Target, a biliverdin-producing heme oxygenase from Burkholderiales (possibly one domain of it): MNELRDKTRTEHTRIESVLRLTQPMSVARYAGVMTGFHEFLRRWEPRLASTLPSRLHDWSARRKRSGFAADDLRHLHAPHAPQLAEAAERAVRSIPMGDTAAALGSMYVIEGSALGGQVIAPMLKAHLGLTPAGGASYFHGHGPATGAMWRDFREVITRELGHDEAAARTACHSARHTFSALCDVFEGLPA

Starting design, a minibinder of 65 residues: SILRYFGALPEIKKGKDPELIKRIARFIVENLDLTPEEKKEFIEILEKYGPYYPEEFKEILKELR

The two are predicted to dock like this:
Amino acid sequence: MNELRDKTRTEHTRIESVLRLTQPMSVARYAGVMTGFHEFLRRWEPRLASTLPSRLHDWSARRKRSGFAADDLRHLHAPHAPQLAEAAERAVRSIPMGDTAAALGSMYVIEGSALGGQVIAPMLKAHLGLTPAGGASYFHGHGPATGAMWRDFREVITRELGHDEAAARTACHSARHTFSALCDVFEGLPA
Amino acid sequence: SILRYFGALPEIKKGKDPELIKRIARFIVENLDLTPEEKKEFIEILEKYGPYYPEEFKEILKELR
Repeated sequence: MNELRDKTRTEHTRIESVLRLTQPMSVARYAGVMTGFHEFLRRWEPRLASTLPSRLHDWSARRKRSGFAADDLRHLHAPHAPQLAEAAERAVRSIPMGDTAAALGSMYVIEGSALGGQVIAPMLKAHLGLTPAGGASYFHGHGPATGAMWRDFREVITRELGHDEAAARTACHSARHTFSALCDVFEGLPA
Repeated sequence: SILRYFGALPEIKKGKDPELIKRIARFIVENLDLTPEEKKEFIEILEKYGPYYPEEFKEILKELR
């Protein structure tokens, strides 16, 4: 866990500068951000599931968040974005996902983003008037369960990676590529 | 980082919604492995806005210090 955080710090900083979620934004830009997350996740989640061993399938299925993004887009009446869908397909394809360690490293990025949602969801309410039921369910995520789900993720990833340095390097490599893939999707959004 | 987001919340700056601010601050303490530098940054935010949240931040600051 500490190595994942340390080795991805630069990439985490980059995605924050691309998304700029602490700054006021238009509803149109927010809808674009949510389209990017939805197009990414609806491709990434099946790929994750196909890579994870069967002992982790129920566990990973309970963590899916693409449905929240889809609900948000429906509420926002977001237009289709075929160029963003194409970018998301290329981005997800670029992620190394050859084994359990790679899958869990990629998953670290998505699970970690849920932690930021604890602050971003209130910011969306403050700046745009959005509530979890009204367009901000993705960042609200699992709400009060978020902390427990993160602690459980940390326990699972520690158990699955063990003290294996090669597995840890594989997880870090995949996490870096996952951050980069997300940045690629969002850098195509209008300002 | 989540700390920059926390310090940027409009509610924290206005002294509004202390239950939300306490819940987020407690979430950060309980669920994030803060580096020494991040812990220092978090303490600075809690102290800066402490006059609005004297009861809410009291226990959290004890745990961090």

The site was mostly helical. It included a largely nonpolar stretch of the target from L115 to H127, a patch from T146 to R154, and R5, H12, E16 and the loop residue T22 near the target's N-terminus. The starting binder laid its first helix against target V119 and its neighbours, and its second against target L115, Q118, P122 and G147. The following loop reached target R5 and R154.

All structures and outcomes here were computed, with no assay behind them. Each candidate was made from, and compared with, the best design so far.

## Candidate 1: F6V

Owing to F6V, the complex was predicted to weaken. The binder's F6, in helix 1, had only grazed target V119, and valine did the same. The losses came further along the helix, where binder L9 left target P122 and binder P10 left target A126. The large ring may have helped position the helix, a job that a small, branched side chain did less well. F6 was kept.

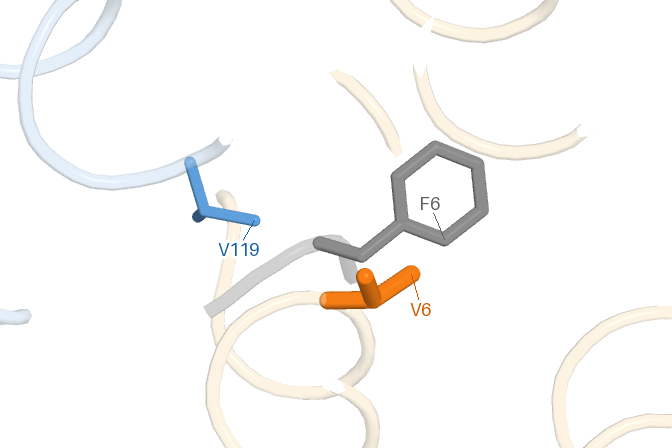
The F6V swap beside target V119, with the old side chain gray, the new one orange and target residues blue, as in all the close-ups. Throughout, dashed lines are the polar contacts of just the one model drawn; a bond that most other predictions lack is treated as absent in the text.

## Candidate 2: Y5F

The Y5F variant behaved as a poorer binder in the prediction. Tyrosine at this helix 1 position had packed against target T22, V119 and I120, whereas with phenylalanine the binder could not be placed reliably. The swap removed only a hydroxyl, and no hydrogen bond had been seen for that group, so the contacts did not explain the loss. Y5 stayed.

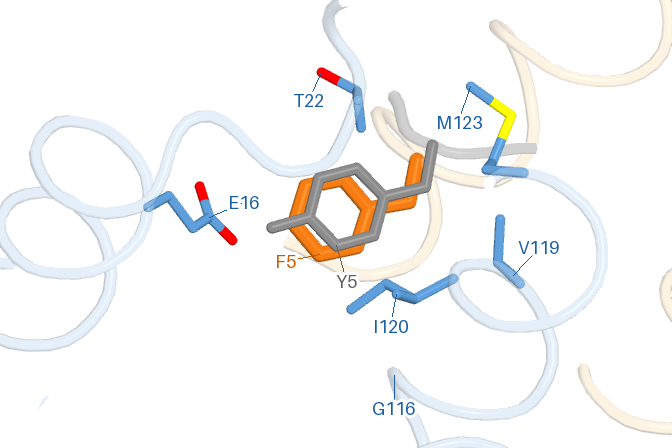
Y5F among target E16, T22, V119 and I120.

## Candidate 3: F27I

For F27I, computed binding went down. In helix 2, the binder's F27 had spanned target L115, Q118, T146 and G147, but isoleucine reached only Q118. Binder L32 also lost target L115, although binder I2 picked it up and binder N31 gained a backbone hydrogen bond to target R154. Glycine leaves a helix surface open for a flat ring to lie on, and the shorter isoleucine probably could not bridge the two target segments. F27 was retained.

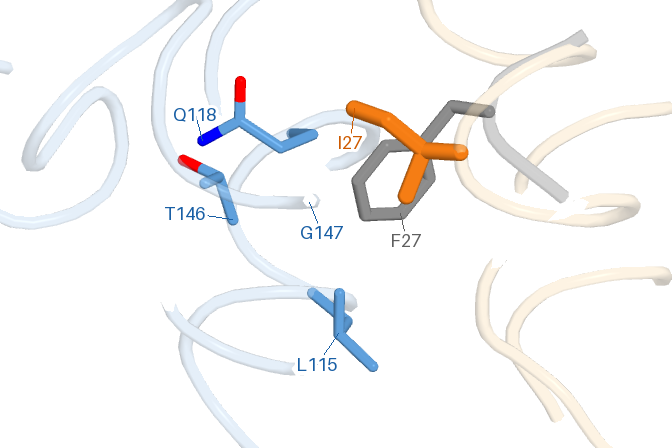
F27I with target L115, Q118, T146 and G147.

## Candidate 4: K13Y

The binder bearing K13Y was predicted to hold the target better than the best design so far. Lysine, in helix 1, had made no lasting contact. Tyrosine packed on target P122 and A126 and hydrogen-bonded to the P122 backbone. Binder I2, I12 and I24 also gained contacts with target L115, H127 and P122 respectively, while binder P10 lost target A126. Tyrosine likely suited this spot because it could both cover small nonpolar side chains and donate a hydrogen bond to a backbone carbonyl. K13Y was carried forward.

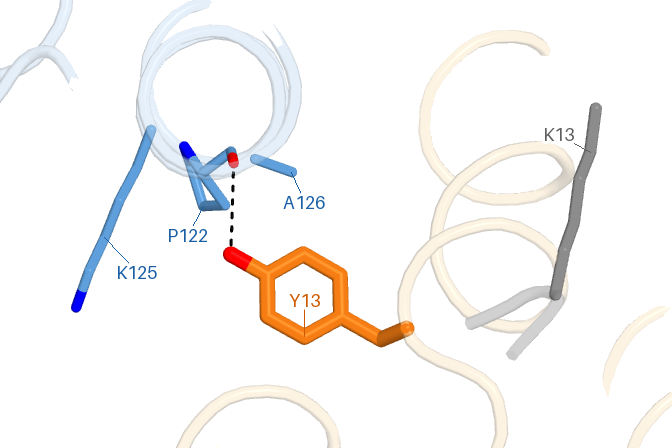
K13Y near target P122, K125 and A126, with the old binder laid onto the new pose.

## Candidate 5: R23K and D33M

Together, R23K and D33M seemed not to matter for predicted binding. The binder's R23, in helix 2, had hydrogen-bonded to target Q118 at the start but by now had no steady partner, and lysine found none either. In the loop, methionine replaced the salt bridge from binder D33 to target R154 with packing on that arginine, and the backbone hydrogen bond to target R5 survived. Packing may have made up for the lost charge pair, though the two swaps could also have offset each other. Neither was adopted.

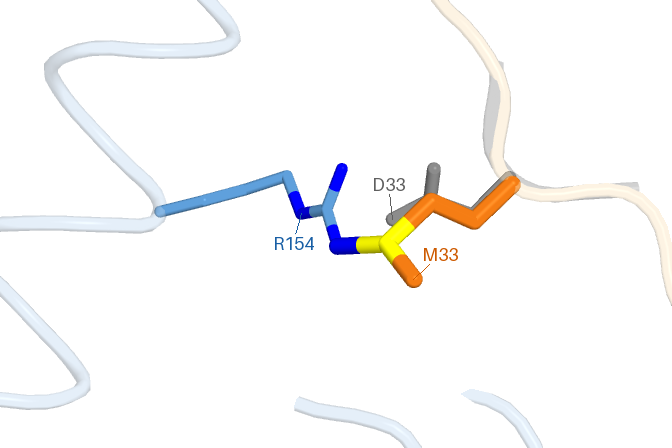
D33M beside target R154.

## Candidate 6: Y5W

With Y5W, the modelled complex stayed about as strong as before. The binder's Y5 now packed on target E16, T22, V119 and I120, and tryptophan kept these while adding G116. There was evidently room for a larger ring, but touching more of the target brought no clear benefit. Y5 remained.

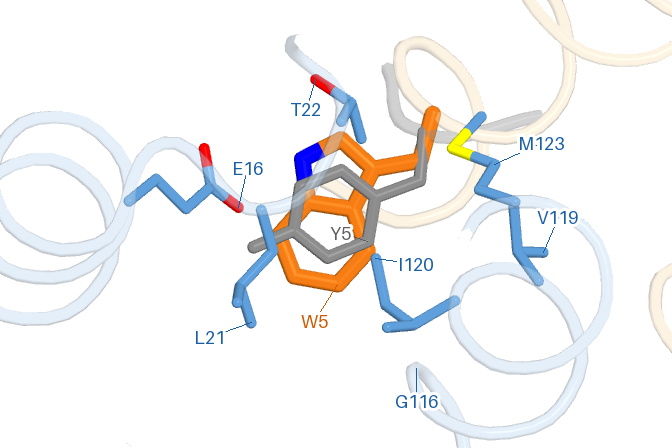
Y5W among target E16, T22, G116, V119 and I120.

## Candidate 7: N31K

Variant N31K came out as a far weaker binder in the model. At the end of helix 2, the binder's N31 had packed on target G147 and hydrogen-bonded to target R151. With lysine, no dependable binding arrangement emerged. A compact, neutral amide can sit close to a glycine and accept a hydrogen bond from arginine. Lysine is longer, cannot accept that bond, and would probably have been repelled by R151. The swap was dropped.

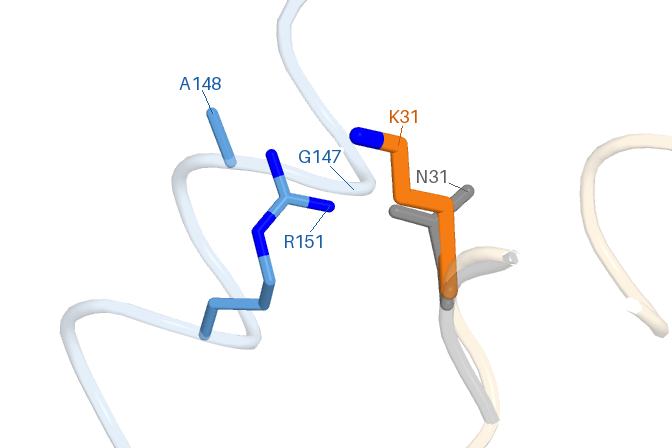
N31K near target G147, A148 and R151, with the variant laid onto the earlier design's pose.

## Candidate 8: D33Q

Predicted binding was essentially unchanged by D33Q. Glutamine in the binder's loop traded the salt bridge with target R154 for a hydrogen bond and packing, and it preserved the backbone hydrogen bond to target R5. As the earlier methionine had hinted, a negative charge seemed dispensable here, perhaps because arginine offers both a polar tip and a nonpolar stem to interact with. D33 was left in place.

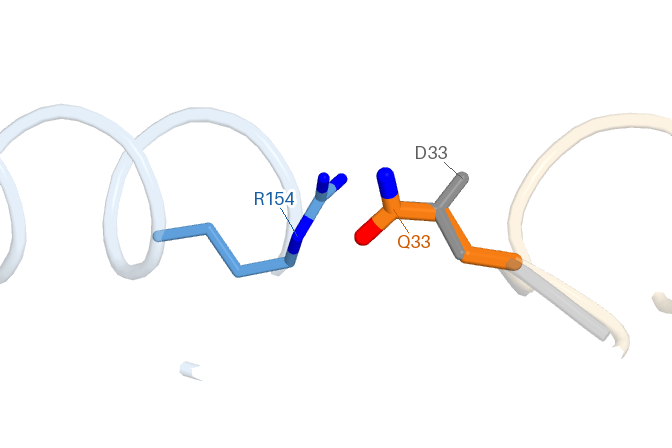
D33Q beside target R154.

## Candidate 9: R23L

The binder carrying R23L was expected to stick far less well than the best design so far. Its position on the target became uncertain, even though binder R23 had been making no steady contact, so the contacts offered no explanation. Since lysine had been tolerated in the earlier pair of swaps, this helix 2 position may have needed a long, positively charged or at least polar side chain, possibly for the binder's own structure. R23 was kept.

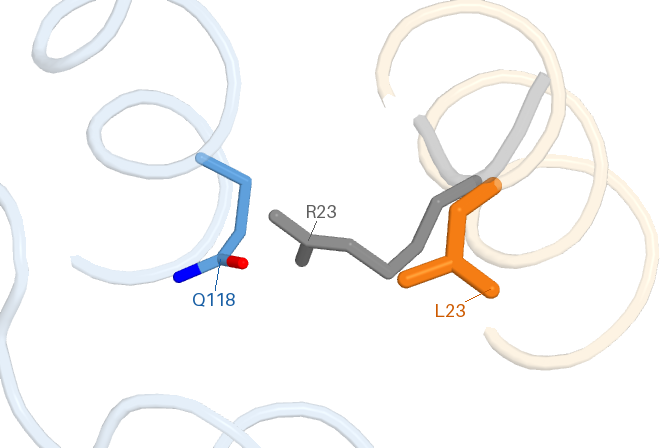
R23L near target Q118, with the variant laid onto the earlier design's pose.

## Candidate 10: I24K

I24K appeared to hurt computed binding severely. The binder's I24, in helix 2, had packed against target P122, and the lysine variant had no trustworthy pose. A proline ring offers a charged amine nothing to pair with. Lysine may therefore have both spoiled the nonpolar fit and placed a charge where water could not easily reach it. I24 stayed.

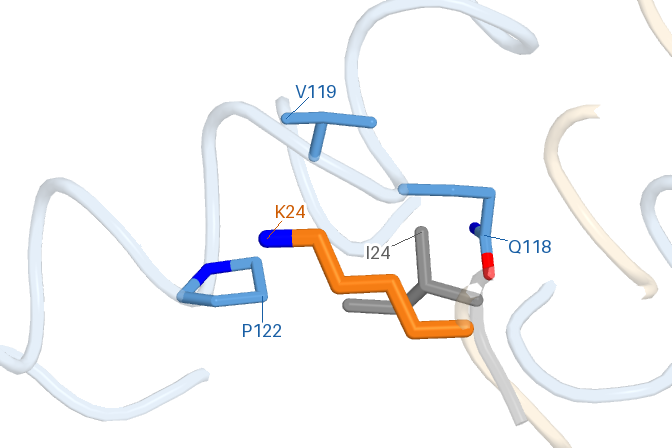
I24K near target Q118, V119 and P122, with the variant laid onto the earlier design's pose.

## Candidate 11: I12V

As a result of I12V, the predicted complex strengthened. Valine in binder helix 1 packed on target M123 and H127, just as isoleucine had. Elsewhere, binder I2 lost target V119, and binder L9 and I24 lost target P122. Removing a methyl group may have let the helix settle more comfortably, but the contacts alone did not account for the gain. I12V joined K13Y in the best design so far.

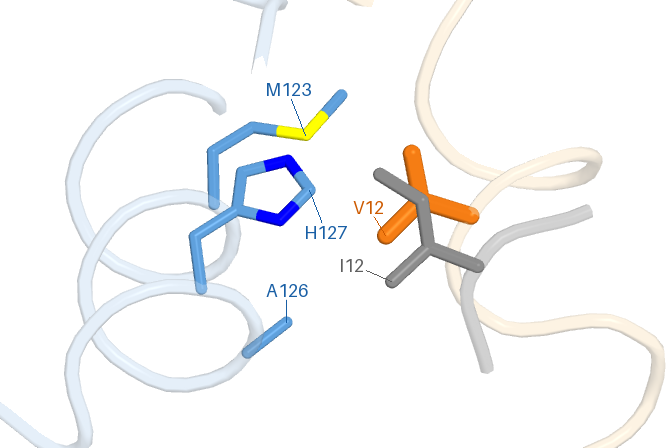
I12V with target M123, A126 and H127.

## Candidate 12: Y5M

Variant Y5M acted as an improved binder in the prediction. Methionine kept the packing on target T22, V119 and I120 and gave up tyrosine's contacts with target E16 and G116, while binder L9 regained target P122. A flexible side chain may have fitted this patch more easily than any of the rigid rings. Methionine also has no hydroxyl, so the earlier phenylalanine result could not be put down to a general need for one, although that swap was made in a different background. Y5M was carried forward.

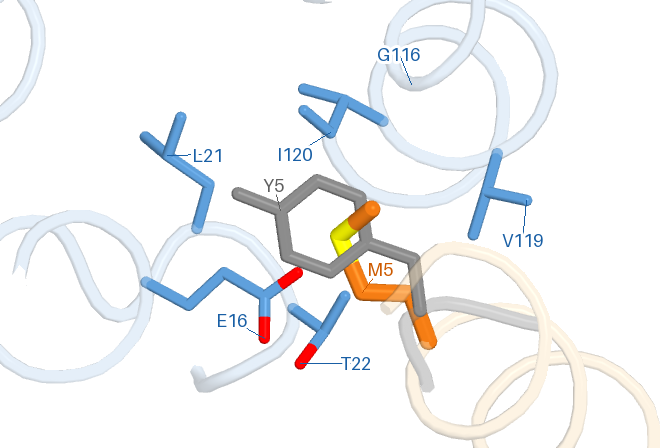
Y5M among target E16, T22, G116, V119 and I120.

## Candidate 13: A8K

The computed change in binding for A8K was negligible. The binder's A8, in helix 1, had only brushed target T22 and M123. Lysine formed a hydrogen bond to T22, while binder L9 slipped off target P122. A hydrogen bond at an interface edge competes with water and restricts a mobile side chain, which may be why this one added so little. A8 was retained.

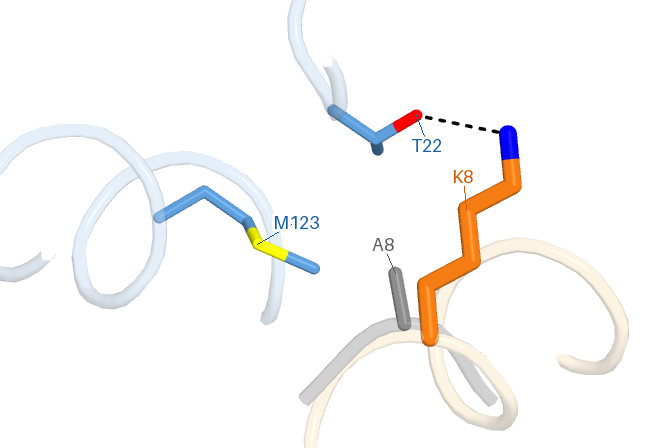
A8K beside target T22 and M123.

## Candidate 14: I2L and D17E

The binder with both I2L and D17E was modelled to grip the target better than the best design so far. Leucine at the start of helix 1 packed on target L115, as isoleucine had. Neither acid at binder loop position 17 made steady contact, and binder I24 gained packing on target Q118. Leucine generally suits a helix better than isoleucine, and glutamate could have altered the loop, but neither swap was tested alone, so the gain belonged to the pair. Both were carried forward.

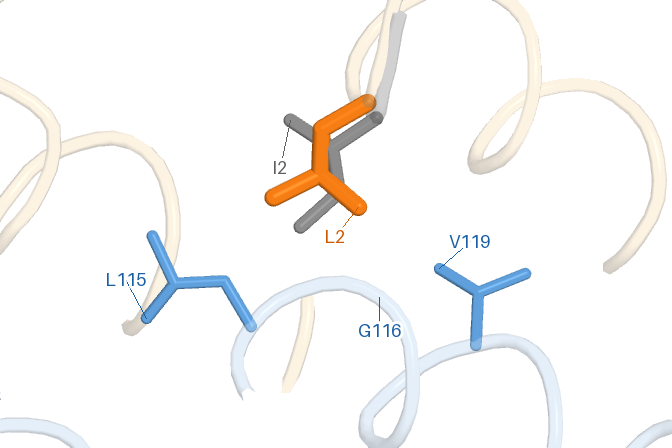
I2L with target L115, G116 and V119.

## Candidate 15: L20E

L20E looked very damaging to predicted binding. The binder's L20, in helix 2, had rested on target P122, and with glutamate the model found no convincing placement. This echoed I24K with the opposite charge, suggesting that the surface around P122 favored nonpolar partners over a charge of either sign. L20 was kept.

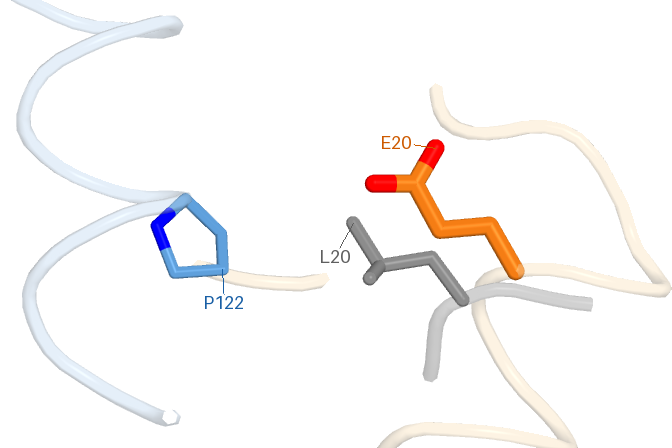
L20E near target P122, with the variant laid onto the earlier design's pose.

## Candidate 16: L2D

Because of L2D, the complex was computed to weaken. The binder's L2 had packed on target L115, whereas aspartate lost that contact and sat close to the like charge of target E16. Binder I24 also left target Q118, and binder N31 lost its packing on target G147. Repulsion and the missing nonpolar contact probably both contributed, with effects reaching into helix 2. The swap was not adopted.

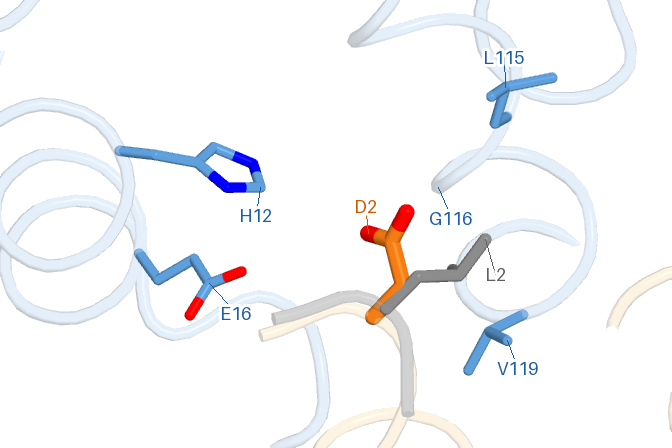
L2D among target H12, E16, L115, G116 and V119.

## The resulting design

The best design overall was candidate 14: SLLRMFGALPEVYKGKEPELIKRIARFIVENLDLTPEEKKEFIEILEKYGPYYPEEFKEILKELR

It carried I2L, Y5M, I12V, K13Y and D17E. Its predicted binding was far better than that of the start, and its interface was modelled with confidence. Alongside the helix contacts, binder D33 formed a salt bridge with target R154, and binder E38, in helix 3, formed one with target R5.

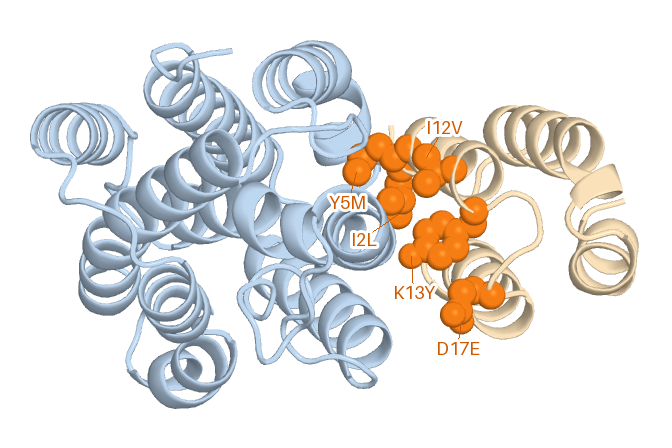
The whole final complex, with the target pale blue, the binder pale orange and the side chains that differ from the start as orange spheres.

The predictions favored a mostly nonpolar face against the target's L115 to H127 stretch. On binder helix 1, that meant leucine at 2 against target L115, flexible methionine at 5 against target T22, V119 and I120, and small valine at 12 against target M123 and H127. Tyrosine at binder 13 supplied both packing and a backbone hydrogen bond at target P122, and phenylalanine did better than valine at binder 6. On helix 2, the predictions favored nonpolar side chains at 20 and 24 near target P122 and Q118, an aromatic ring at 27 reaching from target L115 to G147, and a compact hydrogen-bond acceptor at 31 facing target R151.

Binder positions 8 and 33 were more forgiving. The changes to avoid, by these predictions, were an acid at binder 2 near target E16, charges at binder 20 or 24, lysine at 31, smaller branched side chains at 6 or 27, phenylalanine at 5, and leucine in place of the basic residue at 23.